Side-chain swaps in a minibinder against Prosthecochloris inorganic pyrophosphatase

The surface that the binder covered on Prosthecochloris inorganic pyrophosphatase combined aromatic residues from helices near both ends of the chain with loops carrying lysine, histidine and aspartate. All structures, and every judgment of whether a swap strengthened, weakened or preserved binding, were computed rather than measured.

Target sequence: MNFNPWHHVEIGKKQPDVVNSIIEISKGSKTKYELDKKSGMLMLDRVLYSSVFYPANYGFIPKTLGEDHDPLDIVVLSQCAIVPMCLVRARVVGVMRMIDHGEGDDKIIAVADDDMSVSGITDVNDISQHFYSELKHFFEEYKALEHKTVLVEDFQDAATAKQIITESIARYNETFGVAKEVRPVPSL

Starting binder, 63 residues: EEEEVRRIYDKLVRDGYEPDYDEVRRLWEEAKREGLTSDQKYFFIDYALFGDEEDYEYLSWLR

Modelled complex:
């Protein structure tokens, strides 16, 4: 009952090149699940109003904290839909930067490290222009019927993405301290 | 200062809570007196209002 994947799952020894990711929303889903940060459960946020579906698996990186006070988001490319709450080793290839409500909302772009069908993707330049267009269209449109506007900027390279991950790890550690002290068992 | 309080309030509302603005401000003043960073202030307030005792203990720098 006290397990919280945001706090209790290790980010991985090869971070920021390869990070553990926790899938919230499967490729092809119209259902927006989101980690409930306090309970560690997956919560139904909404069913998308738009006629679009998630073009890739989507989730978060454990033990990270973005400027928006949420775990850092990650898009995980794979040939397969991956079940929610599944832990996936994700190899970082880029970042999609977004502006939502006037604030930055970065999406790390990665490939499932254990899926050979995406093994040839090492940086955003290896991702097809068609998939870029699908992902950009999805994030710009998935709130359209909710009268909300999201601006998706150009994709940036793996080095930029890894910098963002490193910063979000530091932000997490400053806010919650070392992992052994974030367990619910009192240390004093 | 008021802008930071508003941002915290707005984020809590976006997350689906119904915070009392004056209570957010009071907790922000307390967090400021404790010398907390911006991120620490946010989670101090969030967990004080909407967390339980176990969530609050994740904030080990407050113990």
């Amino acid at each position: 009952m006290n397990f919280n994947p945001w706090h209790h799952v290790e980010i991985g020894k090869k971070q920021p090149d390869v990070v553990n990711s926790i899938i919230e929303i499967s490729k092809g889903s119209k259902t927006k699940y989101e980690l409930d940060k306090k309970s560690g459960m997956l919560m139904l946020d909404r069913v998308l109003y738009s006629s679009v579906f998630y073009p890739a698996n989507y989730g978060f990186i454990p033990k990270t904290l973005g400027e928006d006070h949420d775990p850092l988001d990650i898009v995980v490319l794979s040939q397969c839909a991956i079940v929610p709450m599944c832990l996936v080793r994700a190899r970082v290839v880029g970042v999609m930067r977004m502006i939502d409500h006037g604030e930055g909302d970065d999406k790390i772009i990665a490939v499932a490290d254990d899926d050979m069908s995406v093994s040839g993707i090492t940086d955003v330049n290896d991702i097809s222009q068609h998939f870029y267009s699908e992902l950009k269209h999805f994030f710009e449109e998935y709130k359209a019927l909710e009268h909300k506007t999201v601006l998706v900027e150009d994709f940036q390279d793996a080095a930029t993405a890894k910098q963002i991950i490193t910063e979000s790890i530091a932000r997490y550690n400053e806010t919650f301290g070392v992992a052994k002290e974030v367990r619910p068992v009192p240390s004093l | 200062e008021e802008e930071e309080v508003r941002r915290i309030y707005d984020k809590l509302v976006r997350d689906g809570y119904e915070p009392d603005y004056d209570e957010v401000r009071r907790l922000w003043e307390e967090a400021k007196r404790e010398g907390l960073t911006s991120d620490q202030k946010y989670f101090f307030i969030d967990y004080a209002l909407f967390g339980d005792e176990e969530d609050y203990e994740y904030l080990s720098w407050l113990r």

In the starting model, F43 on binder helix 3 lay against target W6, L65, H69, T175 and F176. Around it, binder K11, D15, D39 and D46 formed salt bridges with target D70, K37, R171 and K38, respectively. Each mutant was built from and compared with the current lead, the best design up to that point.

R63E had no appreciable predicted effect and was not kept. The binder's terminal arginine had grazed target V185, and glutamate only grazed target K180 and R183. The pose shifted, and binder Y58 traded its hydrogen bond to target H8 for contacts with target N2 and N4, so gains and losses may have balanced.

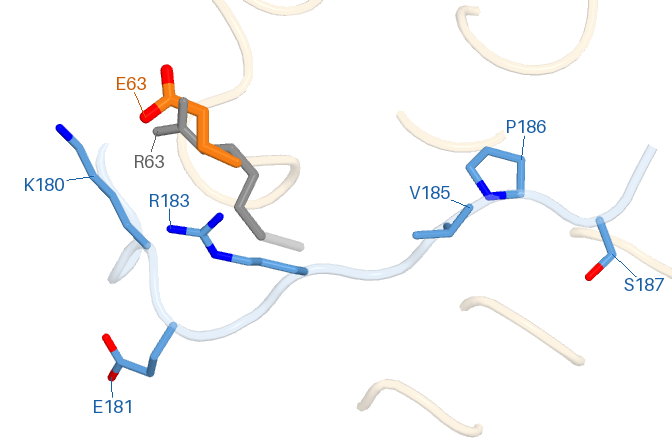
R63E near target K180, R183 and V185, with the old side chain gray, the new one orange and target residues blue. Here and below, any dashes link polar atoms that lie close in one sampled model; only those that persist from model to model count as bonds in the text.

D39S was a predicted improvement and became the current lead. On helix 3, aspartate had touched target L65 and T175, hydrogen-bonded to H69 and paired with R171. Serine retained only packing against R171, but in the shifted pose binder T37 hydrogen-bonded to target E174 and binder K11 reached target H69. A smaller, neutral side chain may have allowed better seating, with less cost for shedding water.

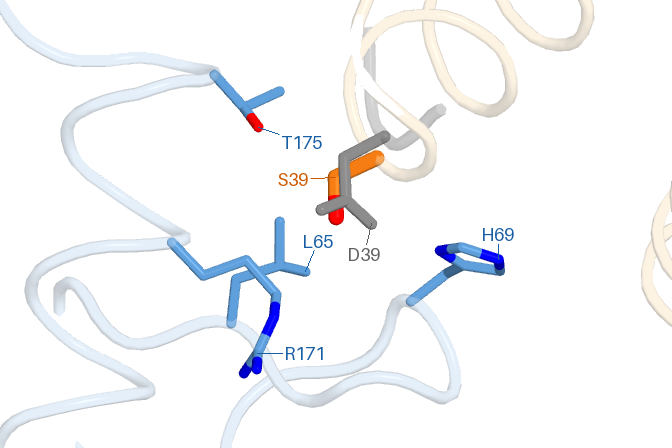
D39S beside target L65, H69, R171 and T175.

As for E29R, the mutant was predicted to bind worse and was dropped. Neither residue at this helix 2 position made steady target contact. Binder R63 lost its hydrogen bonds to the backbone of target F176 and G177, although the contacts did not reveal how the charge reversal led to this.

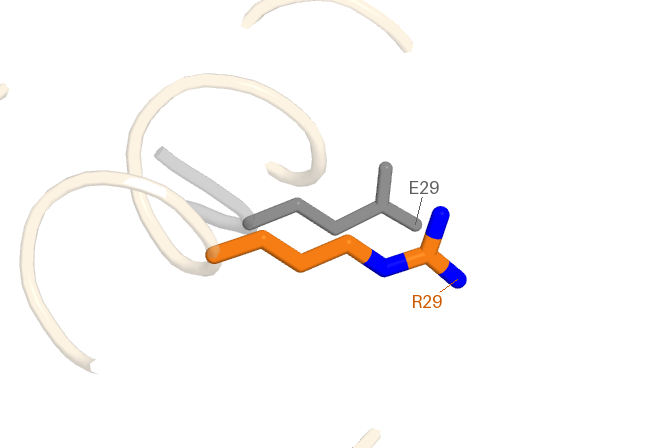
E29R, with no target residue close enough to draw.

The predicted effect of R14L+Q40I+Y42F+S60Q on binding was strongly negative. Binder position 14 lost contact with target H101, while F42 still met target H69. Isoleucine at 40 rested on target T175 but could not replace glutamine's hydrogen bond to the target E174 backbone. Binder loop residue S60 had bonded to the backbone of target E174 and T175, whereas Q60 made no steady contact. The pose shifted, and these lost bonds were a plausible cause, though no swap was isolated.

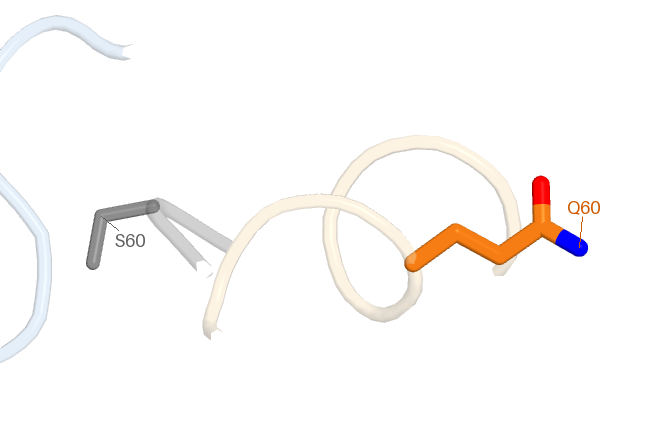
S60Q, with the old binder laid onto the new pose and no target residue close enough to draw.

With R7M+F50Y+D55E+E57P, the binder was expected to bind much less tightly. Positions 7 and 50 stayed marginal, and the longer E55 packed against target K38. Position 57 lost contact with target M1, and the bond from binder T37 to target E174 disappeared. Proline lacks a backbone amide hydrogen and may have disturbed helix 4.

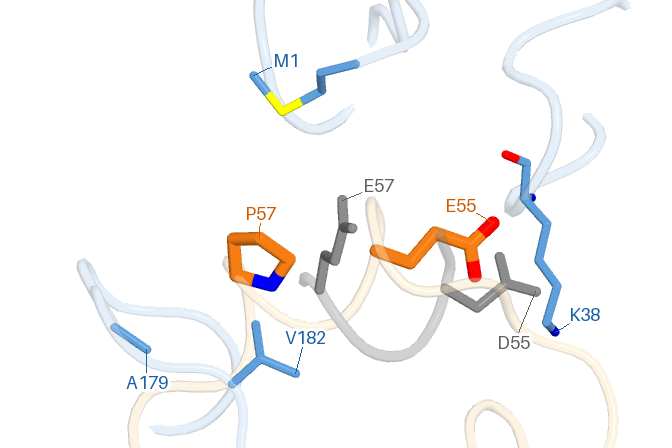
E57P and D55E with target M1, K38, A179 and V182.

Mutant R7K+Y17Q+Y42D+E54M was modelled as a severely compromised binder. It could not be placed reliably, so its contacts were unknown. In the current lead, binder Y17 had hydrogen-bonded to target K38, while binder Y42 and E54 lay against target H69 and M1, respectively. A short, charged aspartate would probably replace the Y42 ring poorly.

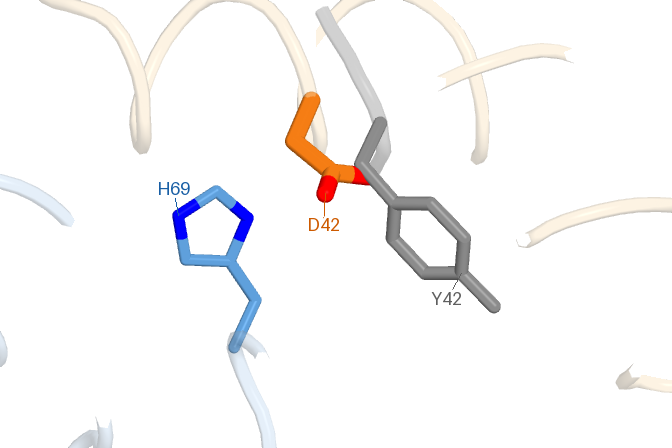
Y42D beside target H69.

Y42S+D55L+Y58F+R63I was computed to be highly unfavorable, and no dependable binding arrangement emerged. The swaps removed the binder's ring beside target H69, the hydroxyl of Y58, a residue that had bonded to target H8, and the arginine that had bonded to the target backbone. Any of these losses could have contributed.

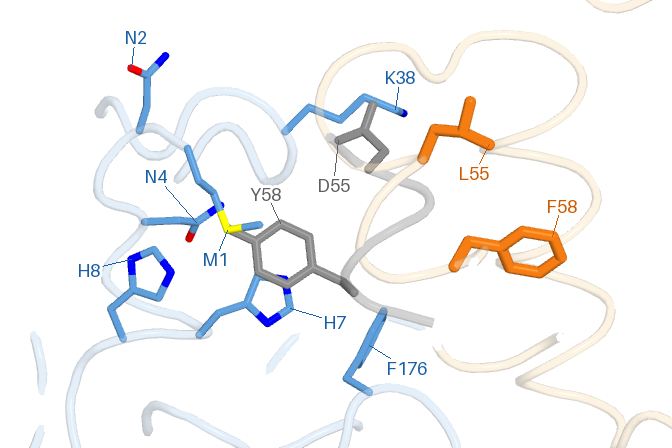
Y58F and D55L laid onto the earlier design's pose, near target M1, H7, H8, K38 and F176.

K11R+R14M+Q40H+W61Y was a large predicted regression from the current lead, and its position on the target was uncertain. On helix 1, binder K11 had paired with target D70, and binder R14 had touched target H101. Binder Q40 and W61 had engaged target E174 and T175. Arginine preserved the charge at 11 and histidine could still form hydrogen bonds at 40, but their shapes may have fitted poorly.

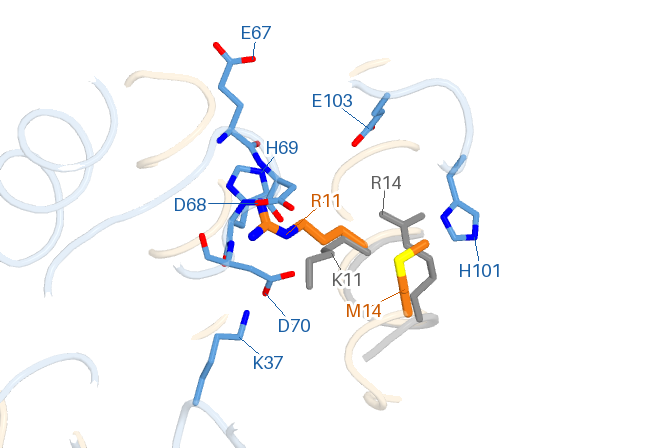
K11R and R14M laid onto the earlier design's pose, near target K37, H69, D70 and H101.

As for E1G+E18D+S38K+D46L, the mutant was predicted to bind better, and all four swaps were carried forward. Binder loop positions 1 and 18 remained out of contact, and binder position 38 only brushed target H69 before and after. On helix 3, leucine at 46 gave up the salt bridge to target K38, which paired instead with binder D52 and D55. This exchange may have outweighed the lost bonds from binder D15 and Y17 to target K37 and K38, but no single swap could be credited.

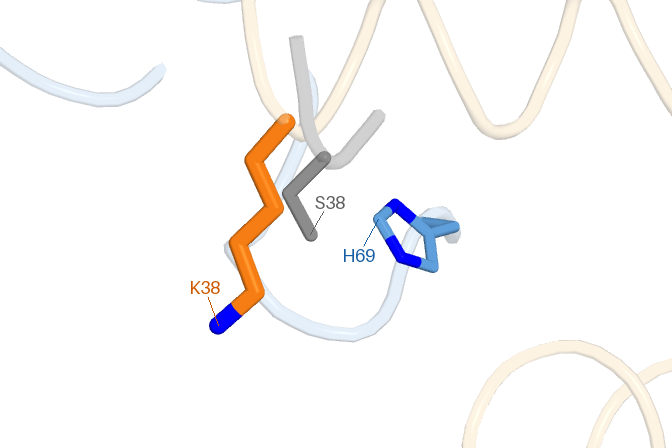
Binder swap S38K beside target H69.

The computed effect of V5I on binding was neutral, and valine was retained. Neither side chain at this helix 1 position steadily touched the target, so the extra carbon presumably had little to offer.

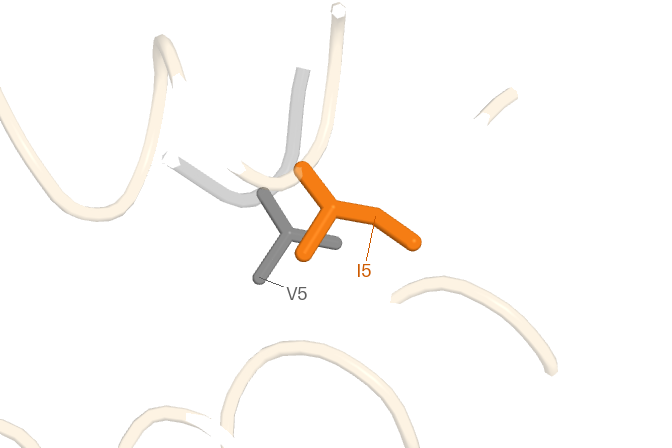
V5I, with no target residue within drawing range.

With Q40Y+Y42L+Y56V+W61Y, the binder was expected to bind far less tightly. No trustworthy placement was obtained. All four binder positions had been in contact: Q40 with target E174, Y42 with H69, Y56 with V185 and P186, and W61 with T175 and R183. Reshaping them together may have removed too much complementary surface.

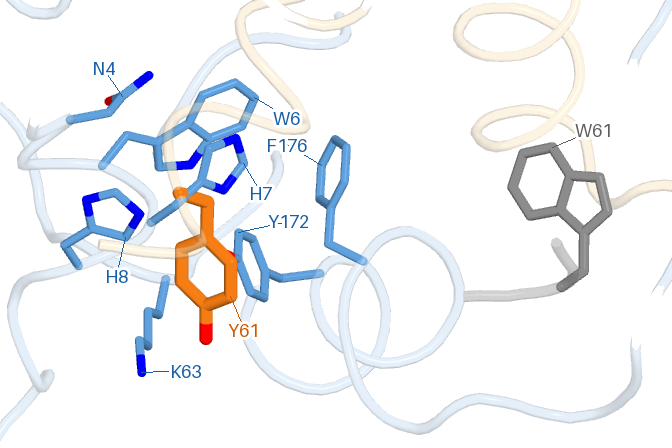
W61Y laid onto the earlier design's pose, with target W6, H7, H8 and F176.

Mutant E29R, made this time from the newer lead, behaved in the prediction as an equivalent binder and was not kept. Position 29 again had no steady target contact. Its earlier penalty apparently depended on the surrounding design.

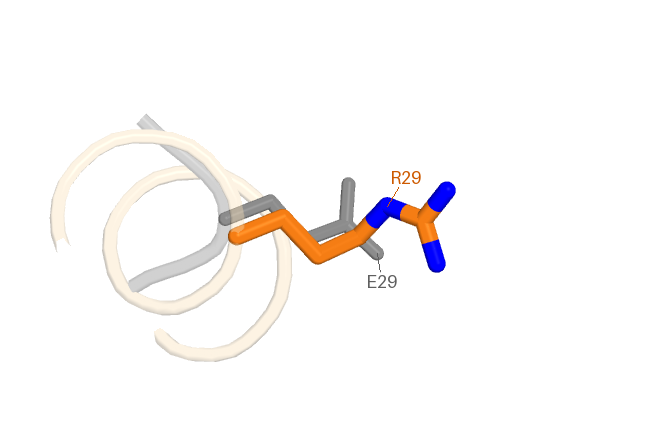
E29R, with no target residue near enough to show.

R26Y+E34Q+L36T+S60T was predicted to be unfavorable. Binder positions 26 and 36 lost faint contacts with the target's tail, and position 34 lost a backbone hydrogen bond to target R183. Binder S60 had bonded to the backbone of target E174, T175 and K180, whereas T60 bonded only to that of F176. Threonine's extra methyl group may have hindered a close fit, though the other swaps could also have mattered.

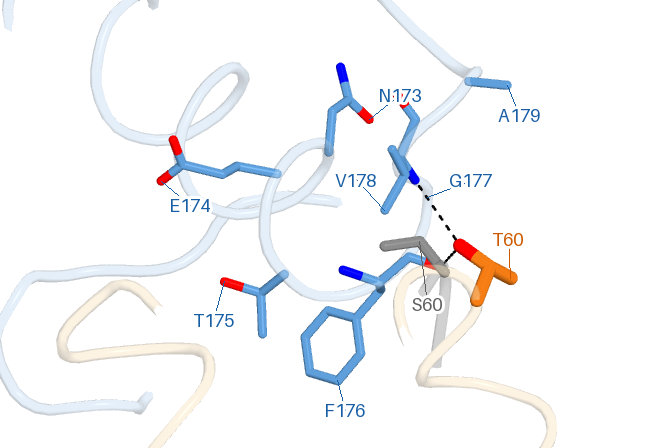
S60T beside target E174, T175, F176 and G177.

R26H+S39Q+Q40R+Y42L was a steep predicted regression from the current lead and could not be positioned with confidence. Binder R26 had been peripheral, but S39, Q40 and Y42 had contacted target R171, E174 and H69, respectively. Larger residues at 39 and 40 may have crowded this face of helix 3, while leucine offered no ring at 42.

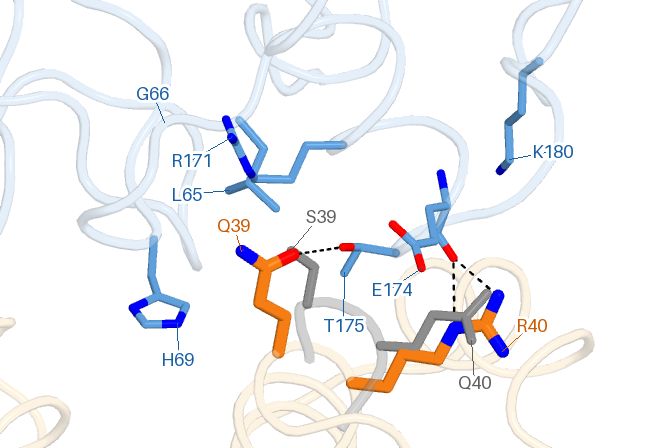
S39Q and Q40R near target L65, H69, R171, E174 and T175.

As for F44Y+Y56K+W61F+L62P, the mutant ended up with better predicted binding and became the current lead. Binder positions 44 and 56, on helices 3 and 4, let go of target P186. Binder loop positions 61 and 62 let go of target R183, and F61 only skimmed target T175. Binder R63 also lost its bonds to the target backbone. These losses did not explain the gain, but they suggested that gripping the target's tail was dispensable.

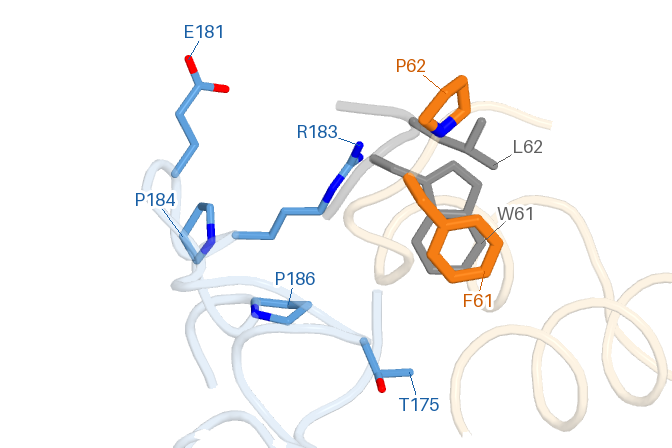
W61F and L62P near target T175, R183 and P186.

The predicted effect of R7K on binding was neutral, and arginine stayed. Lysine turned a glancing contact between helix 1 and target E103 into a salt bridge. Such a pair at the edge of an interface competes with water, which may have limited its value.

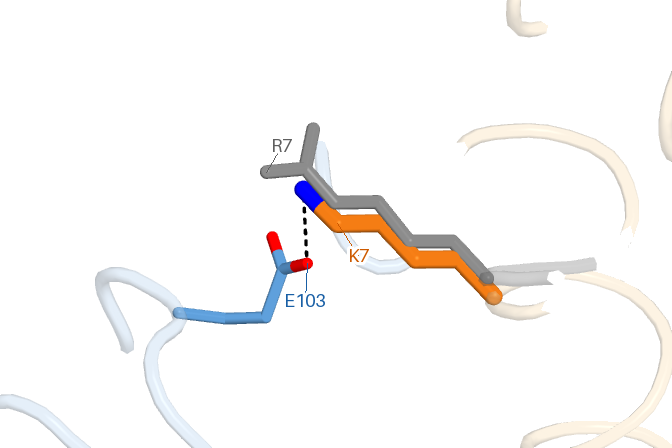
R7K beside target E103.

The best design overall combined D39S, E1G+E18D+S38K+D46L and F44Y+Y56K+W61F+L62P. It was predicted to bind far better than the starting binder, with a confidently modelled interface.

Final binder: GEEEVRRIYDKLVRDGYDPDYDEVRRLWEEAKREGLTKSQKYFYILYALFGDEEDKEYLSFPR

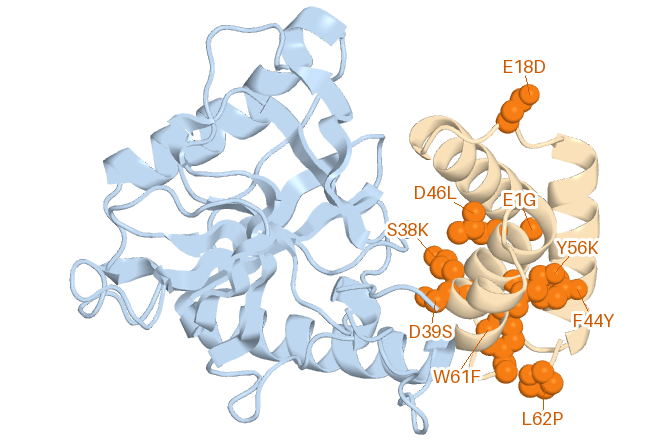
The final complex, with the target pale blue, the binder pale orange and side chains that differ from the start as orange spheres.

The predictions favored a binder with an aromatic center: F43 against target W6, L65, H69, T175 and F176, flanked by binder Y42 on target H69, L59 on F176, and Y58 on H7 and H8. Charged partners surrounded it, with binder K11 meeting target D70 and binder D52 and D55 meeting target K38. Binder F43, D52 and L59 were never swapped, so their roles rested on modelled contacts alone.

Along the target helix from R171 to F176, the predictions favored neutral polar binder residues: serine over aspartate at 39, the only gain traced to a single swap, and hydrogen bonds from T37, Q40 and S60. They argued against replacing binder Q40, Y42 or S60, since every mutant that did so fared worse, although always alongside other swaps. They gave little reason to pursue contacts with the target's tail or an extra salt bridge at the rim.